Designing a nanobody against a Dysgonomas DUF488 protein

The surface this nanobody covers is a mostly helical face of a DUF488 domain-containing protein from Dysgonomas, where valine, isoleucine and alanine form a nonpolar patch bordered by charged side chains. Every complex described here is a computed model, and every binding outcome is a prediction, not a measurement.

The target sequence is: MTEIRLKRVYDEFDESDGYRILIDRLWPRGIKKESLKLDLWDKDIAPSTELRKWFHSDQSGNWNEFVVRYIAELRATNALPELVENIRGKKTITLLYGAKDPEHNQAVVLKDELKKRVDPV

The starting nanobody is: EVQLLESGGGEVQPGGSLRLSCAASGFTFSSAFLSWYRQAPGKQREWVSTIYSDGDTSYAESVKGRFTISRDNAKNTLYLQMSSLRAEDTAVYYCAKMPIINGRVPVGGSDYWGQGTLVTVKP

Co-folded model of the target and the binder:
């Protein structure tokens, strides 16, 4: 069974993080590319630019609709199946995200979608 | 032309049940992402439930366990079975279709909406 963890990209690297995947479309502000230990930058899995900007304009008011629309984007493209194939057989996955809110961000939504698809051991 | 027509609203007592229907035409129903939203007087429209193209469902926390979204692809009809109704469920309920264009979901006002059906739960 694959363990999927969430971690802010600004938090300290840990060897136990396993396979580290950045799931933001844009590179995190203030982090040099050579200093971030990253196994995959999956820009295609991130919310569309339009969806991200809209969510950011009123994060508390837009959260429920954001969840629905992000899931719709994930299921309408090949990005989600491709990510599942990329992580197949890995023991631990850590999704790295830049957002400050640990409960209302795209990583929470993506984790649930991934768990549905990598479940059976 | 996308058309969505809600029906089945009415007055009920607290604890009662209603089944809302949304007759749909003008698009490939079986591949669509379909939702129910509601708008109570003086409040913003809020998401209630979605049924995805693969048949998976999701619900707002306030209705989980009480409402069931379903679809009948042969009849091009979306349903919302509501039970254990409460006064706070009083609202106009809208059926909505999410546009997906080139793997993208346009945001804000770009969804297709029905005219709504009123559900009133007596105090």
């Amino acid at each position: 069974m694959t363990e999927i963890r969430l971690k802010r990209v600004y938090d300290e690297f840990d060897e136990s993080d396993g396979y580290r995947i950045l799931i933001d479309r844009l590179w995190p502000r203030g982090i040099k590319k050579e200093s971030l230990k990253l196994d995959l930058w999956d820009k295609d899995i991130a919310p569309s630019t339009e969806l991200r900007k809209w969510f950011h304009s009123d994060q508390s008011g837009n959260w429920n609709e954001f969840v629905v629309r992000y899931i719709a984007e994930l299921r309408a493209t090949n990005a989600l199946p491709e990510l599942v194939e990329n992580i197949r057989g890995k023991k631990t996955i850590t999704l790295l995200y830049g957002a400050k809110d640990p409960e209302h961000n795209q990583a929470v939504v993506l984790k649930d979608e991934l768990k549905k698809r990598v479940d059976p051991v | 032309e996308v058309q969505l027509l809600e029906s089945g609203g009415g007055e009920v007592q607290p604890g009662g049940s209603l089944r809302l229907s949304c007759a749909a035409s003008g698009f490939t129903f079986s591949s669509a992402f379909l939702s129910w939203y509601r708008q109570a007087p003086g409040k913003q429209r809020e998401w209630v439930s979605t049924i995805y193209s693969d048949g998976d469902t999701s619900y707002a926390e306030s209705v989980k366990g009480r409402f069931t979204i379903s679809r009948d692809n042969a009849k091009n009809t979306l349903y919302l079975q509501m039970s254990s109704l409460r006064a706070e469920d009083t609202a106009v309920y809208y059926c909505a279709k999410m546009p997906i264009i080139n793997g993208r979901v346009p945001v804000g006002g770009s969804d297709y909406w029905g005219q709504g059906t009123l559900v009133t739960v007596k105090p």

Residues are numbered sequentially along each chain, not by an antibody scheme. At the start, the binder's Phe33, Trp47, Thr50 and Tyr52 cover the patch formed by target Val68, Ile71 and Ala72. Binder Asp54 and Asp56 pair with target Arg75, while the CDR3 loop reaches target Arg69, Glu50, Leu51 and Trp54. Each variant makes one or more swaps in the working design, meaning the best binder so far, and is compared with it.

What happens when Ser110 in CDR3 is swapped to Lys? Predicted affinity is about the same, and the working design keeps Ser110. The serine has no steady contact with the target, and the lysine only grazes target Glu50. Their opposite charges could attract, but no salt bridge forms.

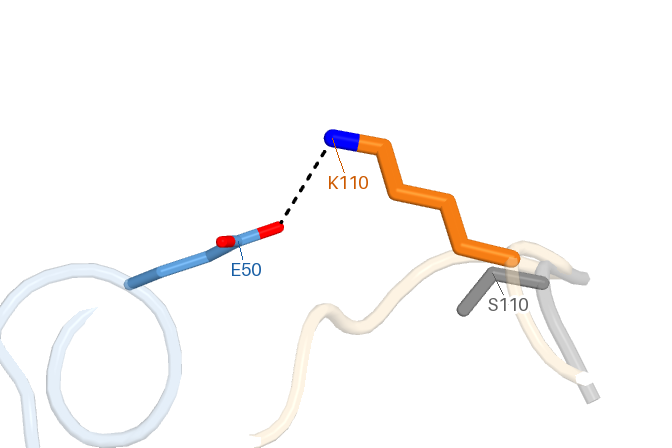
Ser110 to Lys is shown near target Glu50, with the old side chain gray, the new one orange and the target blue. These views use one predicted model apiece and draw its polar contacts as dashes; a bond that most other predictions lack is treated as absent in the text.

How does the binder fare with Val107 to Ser, also in CDR3? The swap is computed to be roughly neutral and is not kept. Valine rests against target Leu51 and Trp54, whereas the smaller, polar serine reaches only Trp54. The contact with Leu51 therefore seems to contribute little.

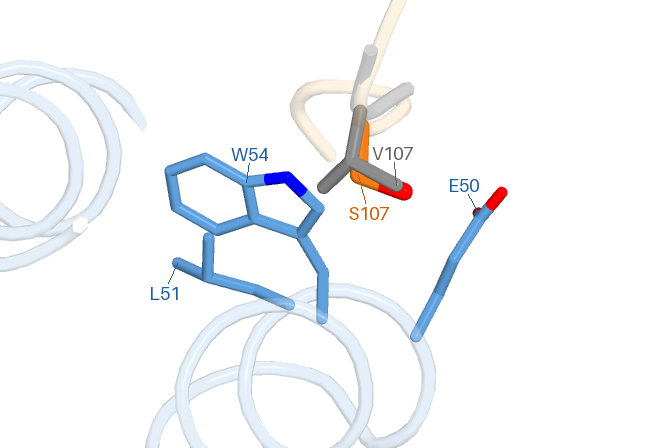
Val107 to Ser is shown with target Glu50, Leu51 and Trp54.

What does Ser53 to Asp do in CDR2? Predicted affinity rises, and Asp53 joins the working design. Serine makes no lasting contact here, but aspartate forms a salt bridge with target Arg75, its negative carboxylate suiting the positive guanidinium group. Binder Asp56 gives up its own bridge to that arginine, while binder Phe33 and Tyr52 gain contact with target Ile71 and Val68, respectively. The benefit may come from a better placed charge together with closer packing.

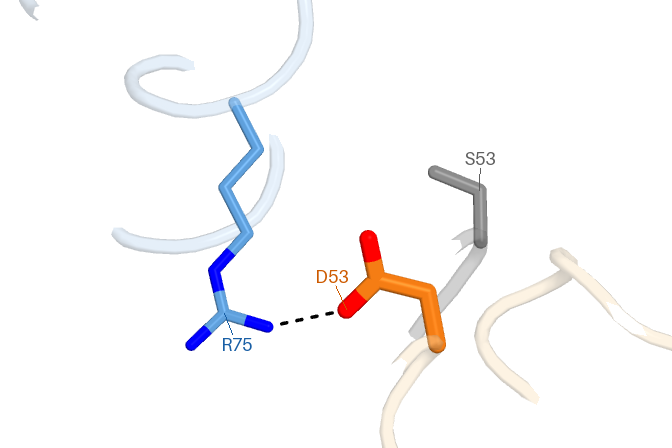
Ser53 to Asp is shown beside target Arg75.

What comes of changing Met98 to Leu in CDR3? This swap is predicted to improve binding and is carried forward. Methionine lies against target Val68 and Arg69. Leucine keeps only Arg69, and binder Tyr37 loses a hydrogen bond to that same residue. These losses do not explain the gain, though the less flexible leucine may be easier to hold in place.

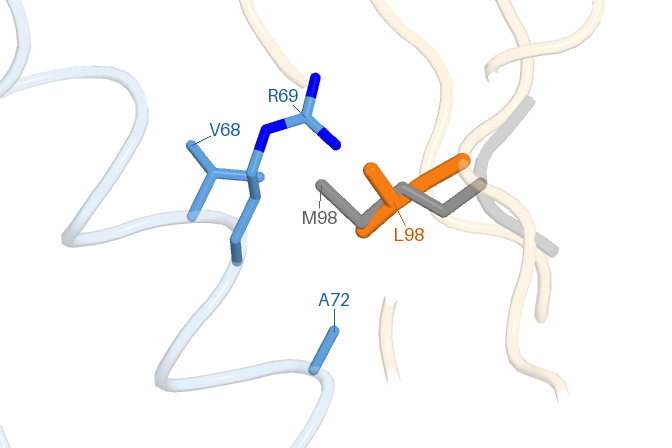
Met98 to Leu appears with target Val68, Arg69 and Ala72.

And if the same position goes from Leu98 to Asp? Predicted affinity falls sharply, so Leu98 stays. Leucine sits against target Arg69, which might seem to invite a negative charge, yet the aspartate variant cannot be placed reliably on the target. The position probably needs a nonpolar side chain, since shielding a carboxylate from water is costly unless its partners line up well.

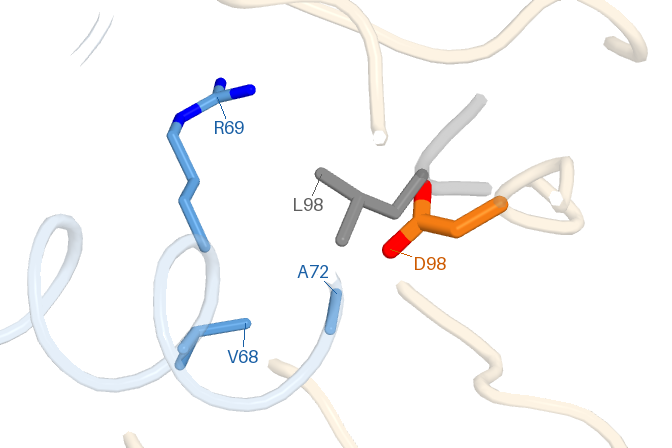
Leu98 to Asp is drawn with target Val68, Arg69 and Ala72.

What is the effect of Pro106 to Asp in CDR3? It is computed to be unfavorable and is dropped. Proline only brushes target Glu50 and Arg69, while aspartate brings a negative charge close to the equally negative Glu50. Repulsion is a likely cause, and losing proline's rigidity may also shift the loop: neighboring binder Val105 leaves target Ala72 and gains a backbone hydrogen bond to target Glu73.

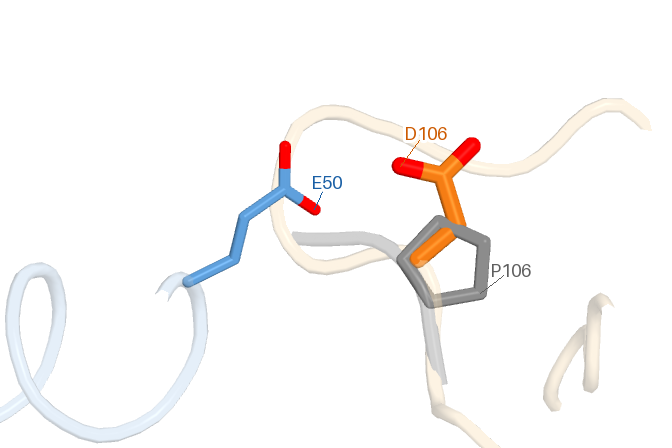
Pro106 to Asp is shown near target Glu50.

Does Val105 to Ile, next door in the loop, make a difference? It is predicted to impair binding, and Val105 remains. Valine fits against target Arg69, Ala72 and Glu73, but isoleucine retains only Arg69. Binder Asp111 also ends up near the like charge of target Glu65. The extra carbon may be enough to change how the loop sits on the helix.

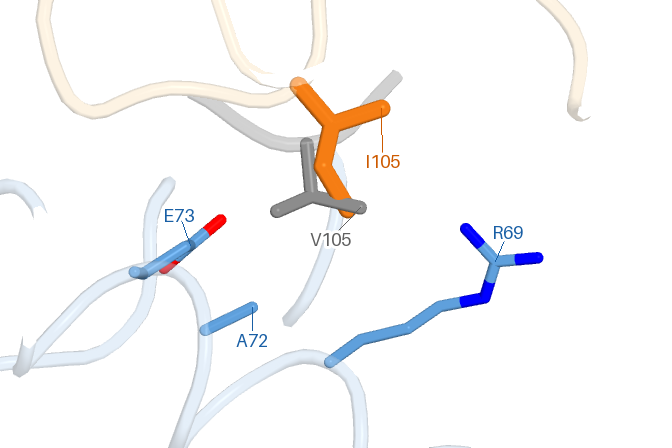
Val105 to Ile appears with target Arg69, Ala72 and Glu73.

What about Tyr52 to Ile in CDR2, together with Asn102 to Gly and Val107 to Leu in CDR3? Predicted affinity falls steeply, and the working design is unchanged. Tyrosine lies against target Val68 and Ile71, which isoleucine merely skims. Position 102 has no steady contact in either form. Leu107 keeps target Leu51 and Trp54 and trades Glu50 for Arg69. New hydrogen bonds appear to target Asn64 and Arg69 despite the poor outcome. Looser packing or a floppier loop could be responsible, but no single swap can be blamed.

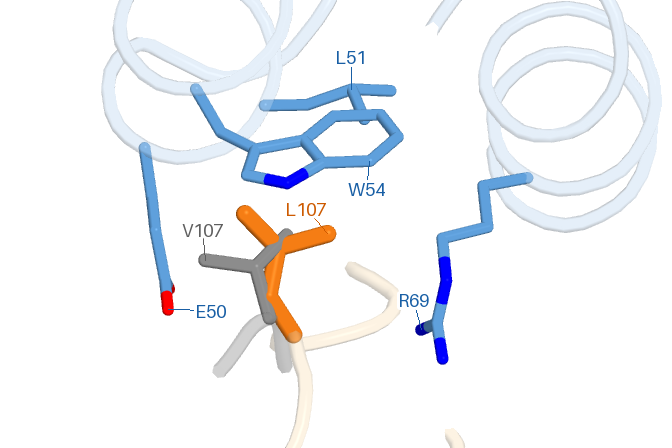
Val107 to Leu is shown with target Glu50, Leu51, Trp54 and Arg69.

How does Ser58 to Tyr in CDR2 turn out? It is computed to be strongly unfavorable and is set aside. Serine hardly reaches target Val68, whereas tyrosine spreads over Val67, Val68 and Ile71. Other contacts rearrange, with binder Phe33 leaving target Ile71 for Arg75 and binder Tyr37 losing its hydrogen bond and packing with target Glu65. The large ring seems to gain its contacts at the expense of the wider fit.

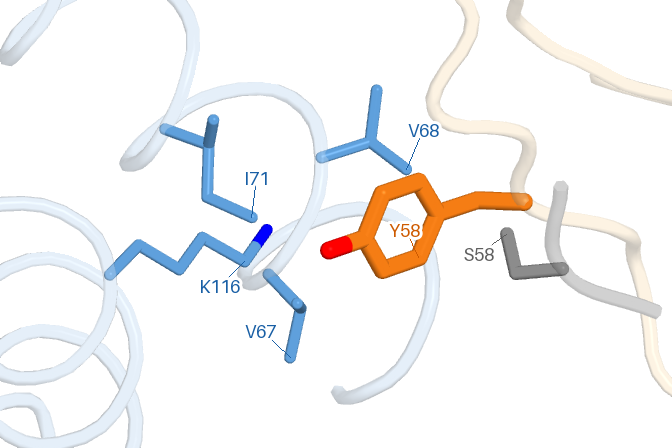
Ser58 to Tyr is drawn with target Val67, Val68, Ile71 and Lys116.

What follows from combining Leu98 to Met, Val105 to Ile and Asp111 to Glu in CDR3? The set is predicted to impair binding greatly, and none of it is kept. Met98 touches target Arg69 as leucine does, while Ile105 loses that residue but holds Ala72 and Glu73. Glu111 preserves the salt bridge to Arg69, though it sits near negatively charged target Glu65. Met98 and Ile105 are each the poorer choice in single comparisons, so several conservative swaps may be adding up their costs.

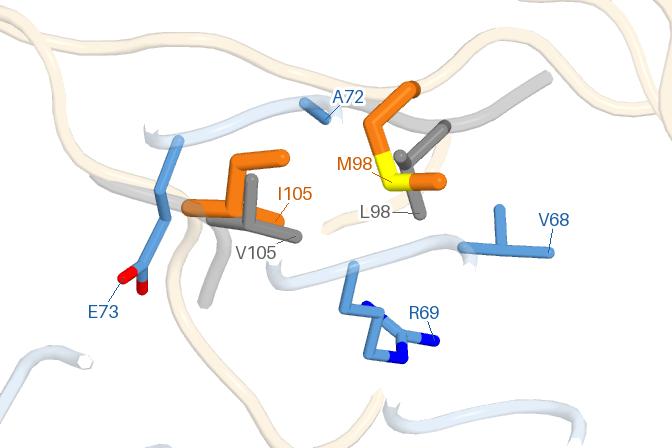
Val105 to Ile and Leu98 to Met appear with target Val68, Arg69, Ala72 and Glu73.

Where do Phe33 to Trp in CDR1, Asp53 to Ser and Leu98 to Tyr lead? Predicted affinity falls a long way, and the variant is discarded. In the working design, Phe33 covers target Ile71 and Ala72, Asp53 pairs with target Arg75, and Leu98 meets target Arg69. The variant has no dependable modeled position, so its contacts cannot be read. Larger rings may crowd the helix just as a salt bridge is removed, but these effects cannot be separated.

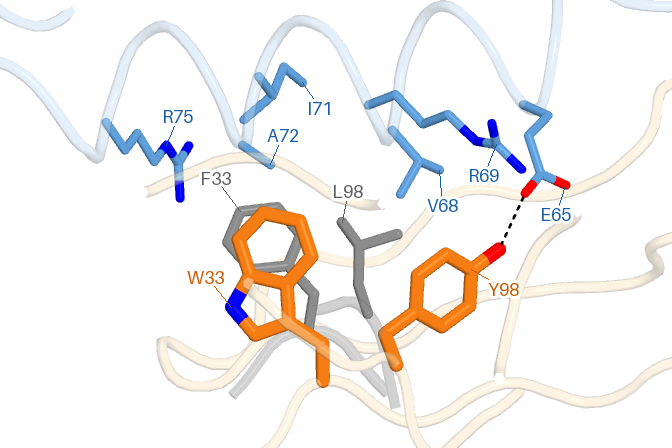
Phe33 to Trp and Leu98 to Tyr are shown with target Glu65, Val68, Arg69, Ile71, Ala72 and Arg75.

What if Tyr52 to Ile and Val107 to Leu come with Ser58 to His? This combination is computed to be favorable, and all three swaps enter the working design. Ile52 keeps the tyrosine's contact with target Ile71 but not Val68, and His58 settles against Val68, which serine only grazes. Leu107 has no steady contact, giving up valine's hold on target Glu50, Leu51 and Trp54. Binder Tyr37 gains a hydrogen bond to target Arg69, and binder Glu61 and the Tyr59 backbone bond to target Asn64.

The earlier variant containing Ile52 and Leu107 has Gly102 and lacks His58. The reversal could thus reflect adding histidine, retaining Asn102, or both. One plausible reading is that histidine covers the part of the patch that the smaller residue at position 52 leaves open.

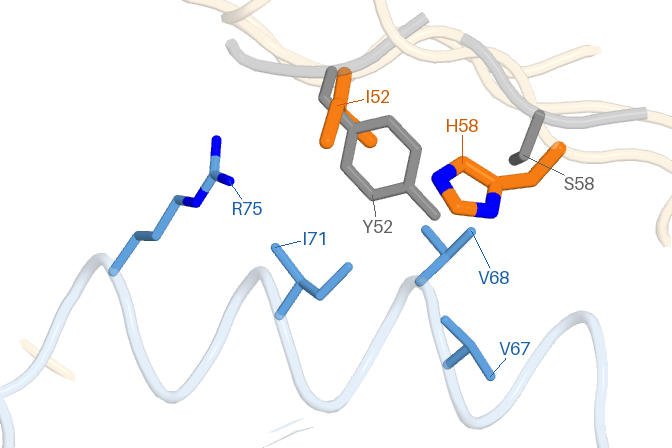
Tyr52 to Ile and Ser58 to His are drawn with target Val67, Val68, Ile71 and Arg75.

How does the design respond to Asp53 to Leu in CDR2? Predicted affinity falls, and Asp53 is retained. Leucine is similar in shape but uncharged, so the salt bridge to target Arg75 gives way to a glancing touch. Binder Asp54 loses its bridge to Arg75 too, suggesting that the swap disturbs the whole acidic turn.

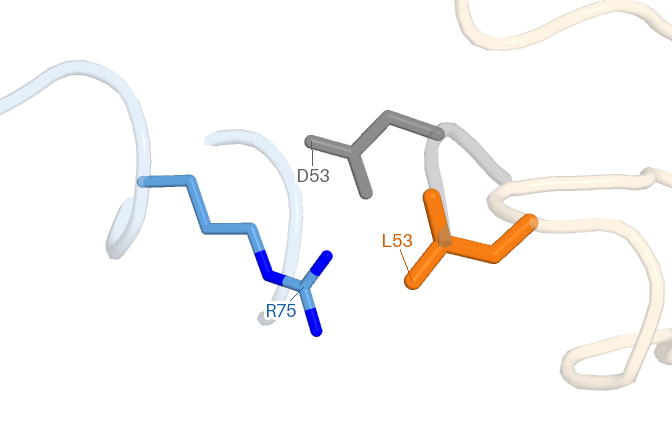
Asp53 to Leu is shown beside target Arg75.

What does Phe33 to Val do in CDR1? It is predicted to impair binding severely and is not adopted. The phenylalanine ring spans target Val68, Ile71 and Ala72, while valine reaches only Ala72. Binder Arg104 also comes near the like charge of target Arg25. Being nonpolar is apparently not enough here without the breadth to cover the patch.

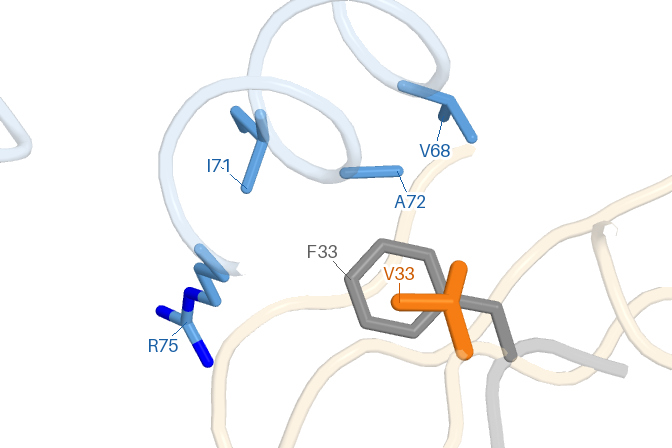
Phe33 to Val appears with target Val68, Ile71, Ala72 and Arg75.

And Phe33 to Gly? This is computed to be highly unfavorable, so Phe33 stays. Glycine leaves no side chain to lie across target Val68, Ile71 and Ala72, and no trustworthy bound arrangement emerges. Together with the valine result, this suggests that the ring anchors the interface.

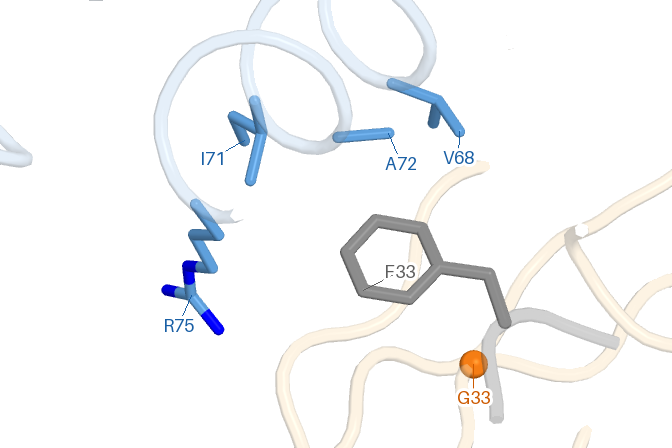
Phe33 to Gly is drawn with target Val68, Ile71, Ala72 and Arg75.

How do Ile52 to Leu and Asp54 to Tyr in CDR2 fare alongside Leu98 to Phe in CDR3? Together they are predicted to impair binding substantially, and none is carried forward. Leu52 adds target Val68 to isoleucine's contact with Ile71, and Phe98 presses against target Arg69 and Ala72, where leucine only brushes Arg69. Tyr54 rests on target Arg75 and Arg117 and hydrogen bonds to the latter, but aspartate's salt bridges to target Arg75 and Lys116 are gone. Binder Asp56 takes up a bridge to Arg75 while nearing the like charge of target Glu113, and binder Phe33 slips off target Ile71. The lost charge and shifted ring may outweigh the added packing, though no one swap is isolated.

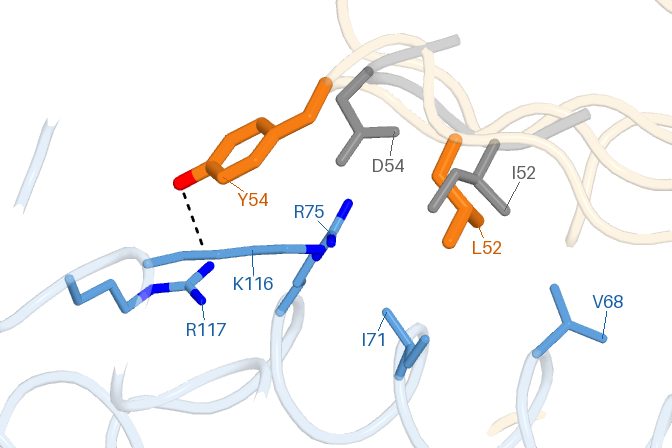
Ile52 to Leu and Asp54 to Tyr appear with target Val68, Ile71, Arg75, Lys116 and Arg117.

What happens with Asp53 to Ser on its own? Predicted affinity falls, and the working design keeps its aspartate. Serine forms a hydrogen bond to target Arg75 in place of the salt bridge. A neutral polar group appears to be a poorer partner for this arginine than a full negative charge.

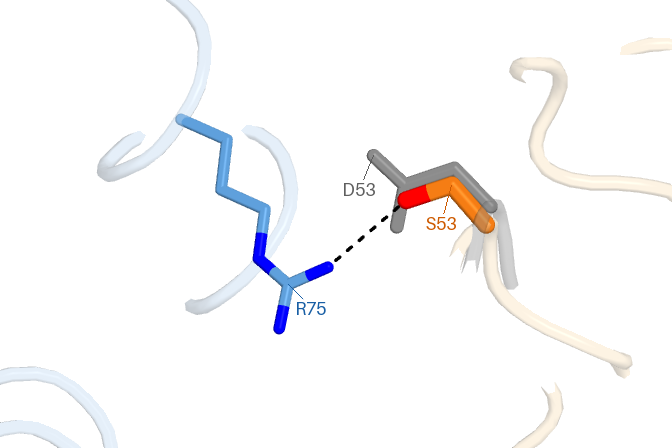
Asp53 to Ser is shown beside target Arg75.

Which design comes out best overall? It is the one carrying Tyr52 to Ile, Ser53 to Asp, Ser58 to His, Met98 to Leu and Val107 to Leu. Its predicted binding is far better than that of the starting nanobody, and its interface is modeled with confidence.

Its sequence is: EVQLLESGGGEVQPGGSLRLSCAASGFTFSSAFLSWYRQAPGKQREWVSTIIDDGDTHYAESVKGRFTISRDNAKNTLYLQMSSLRAEDTAVYYCAKLPIINGRVPLGGSDYWGQGTLVTVKP

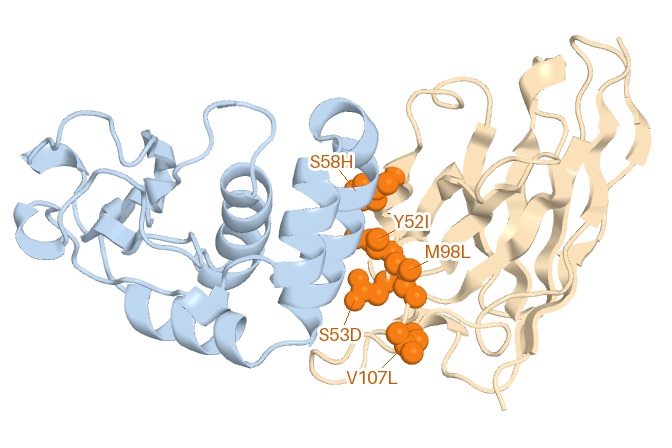
The whole final complex is shown with the target pale blue, the binder pale orange and the side chains that differ from the start as orange spheres.

What does this target want from a binder? The predictions favor well-fitted cover over target Val68, Ile71 and Ala72, centered on a phenylalanine ring at binder position 33. Binder Thr50, Ile52 and His58 complete that cover, although the last two are supported only as part of a combination. Beside the patch, the models favor negative charges at binder positions 53 and 54 to meet target Arg75 and Lys116, with the clearest evidence for Asp53. Toward the other end of the helix, binder Trp47 lies against target Asn64 and Glu65, binder Tyr37 hydrogen bonds to target Glu65 and Arg69, and binder Glu61 and the Tyr59 backbone bond to Asn64.

In CDR3, the predictions prefer leucine at position 98 and valine at 105, although neither has firm contacts in the final model. They argue against shrinking Phe33, neutralizing Asp53, placing aspartate at 98 or 106, and putting tyrosine at 58. A larger side chain can touch more of this target and still lower predicted affinity, so each swap is best judged by how the whole interface responds.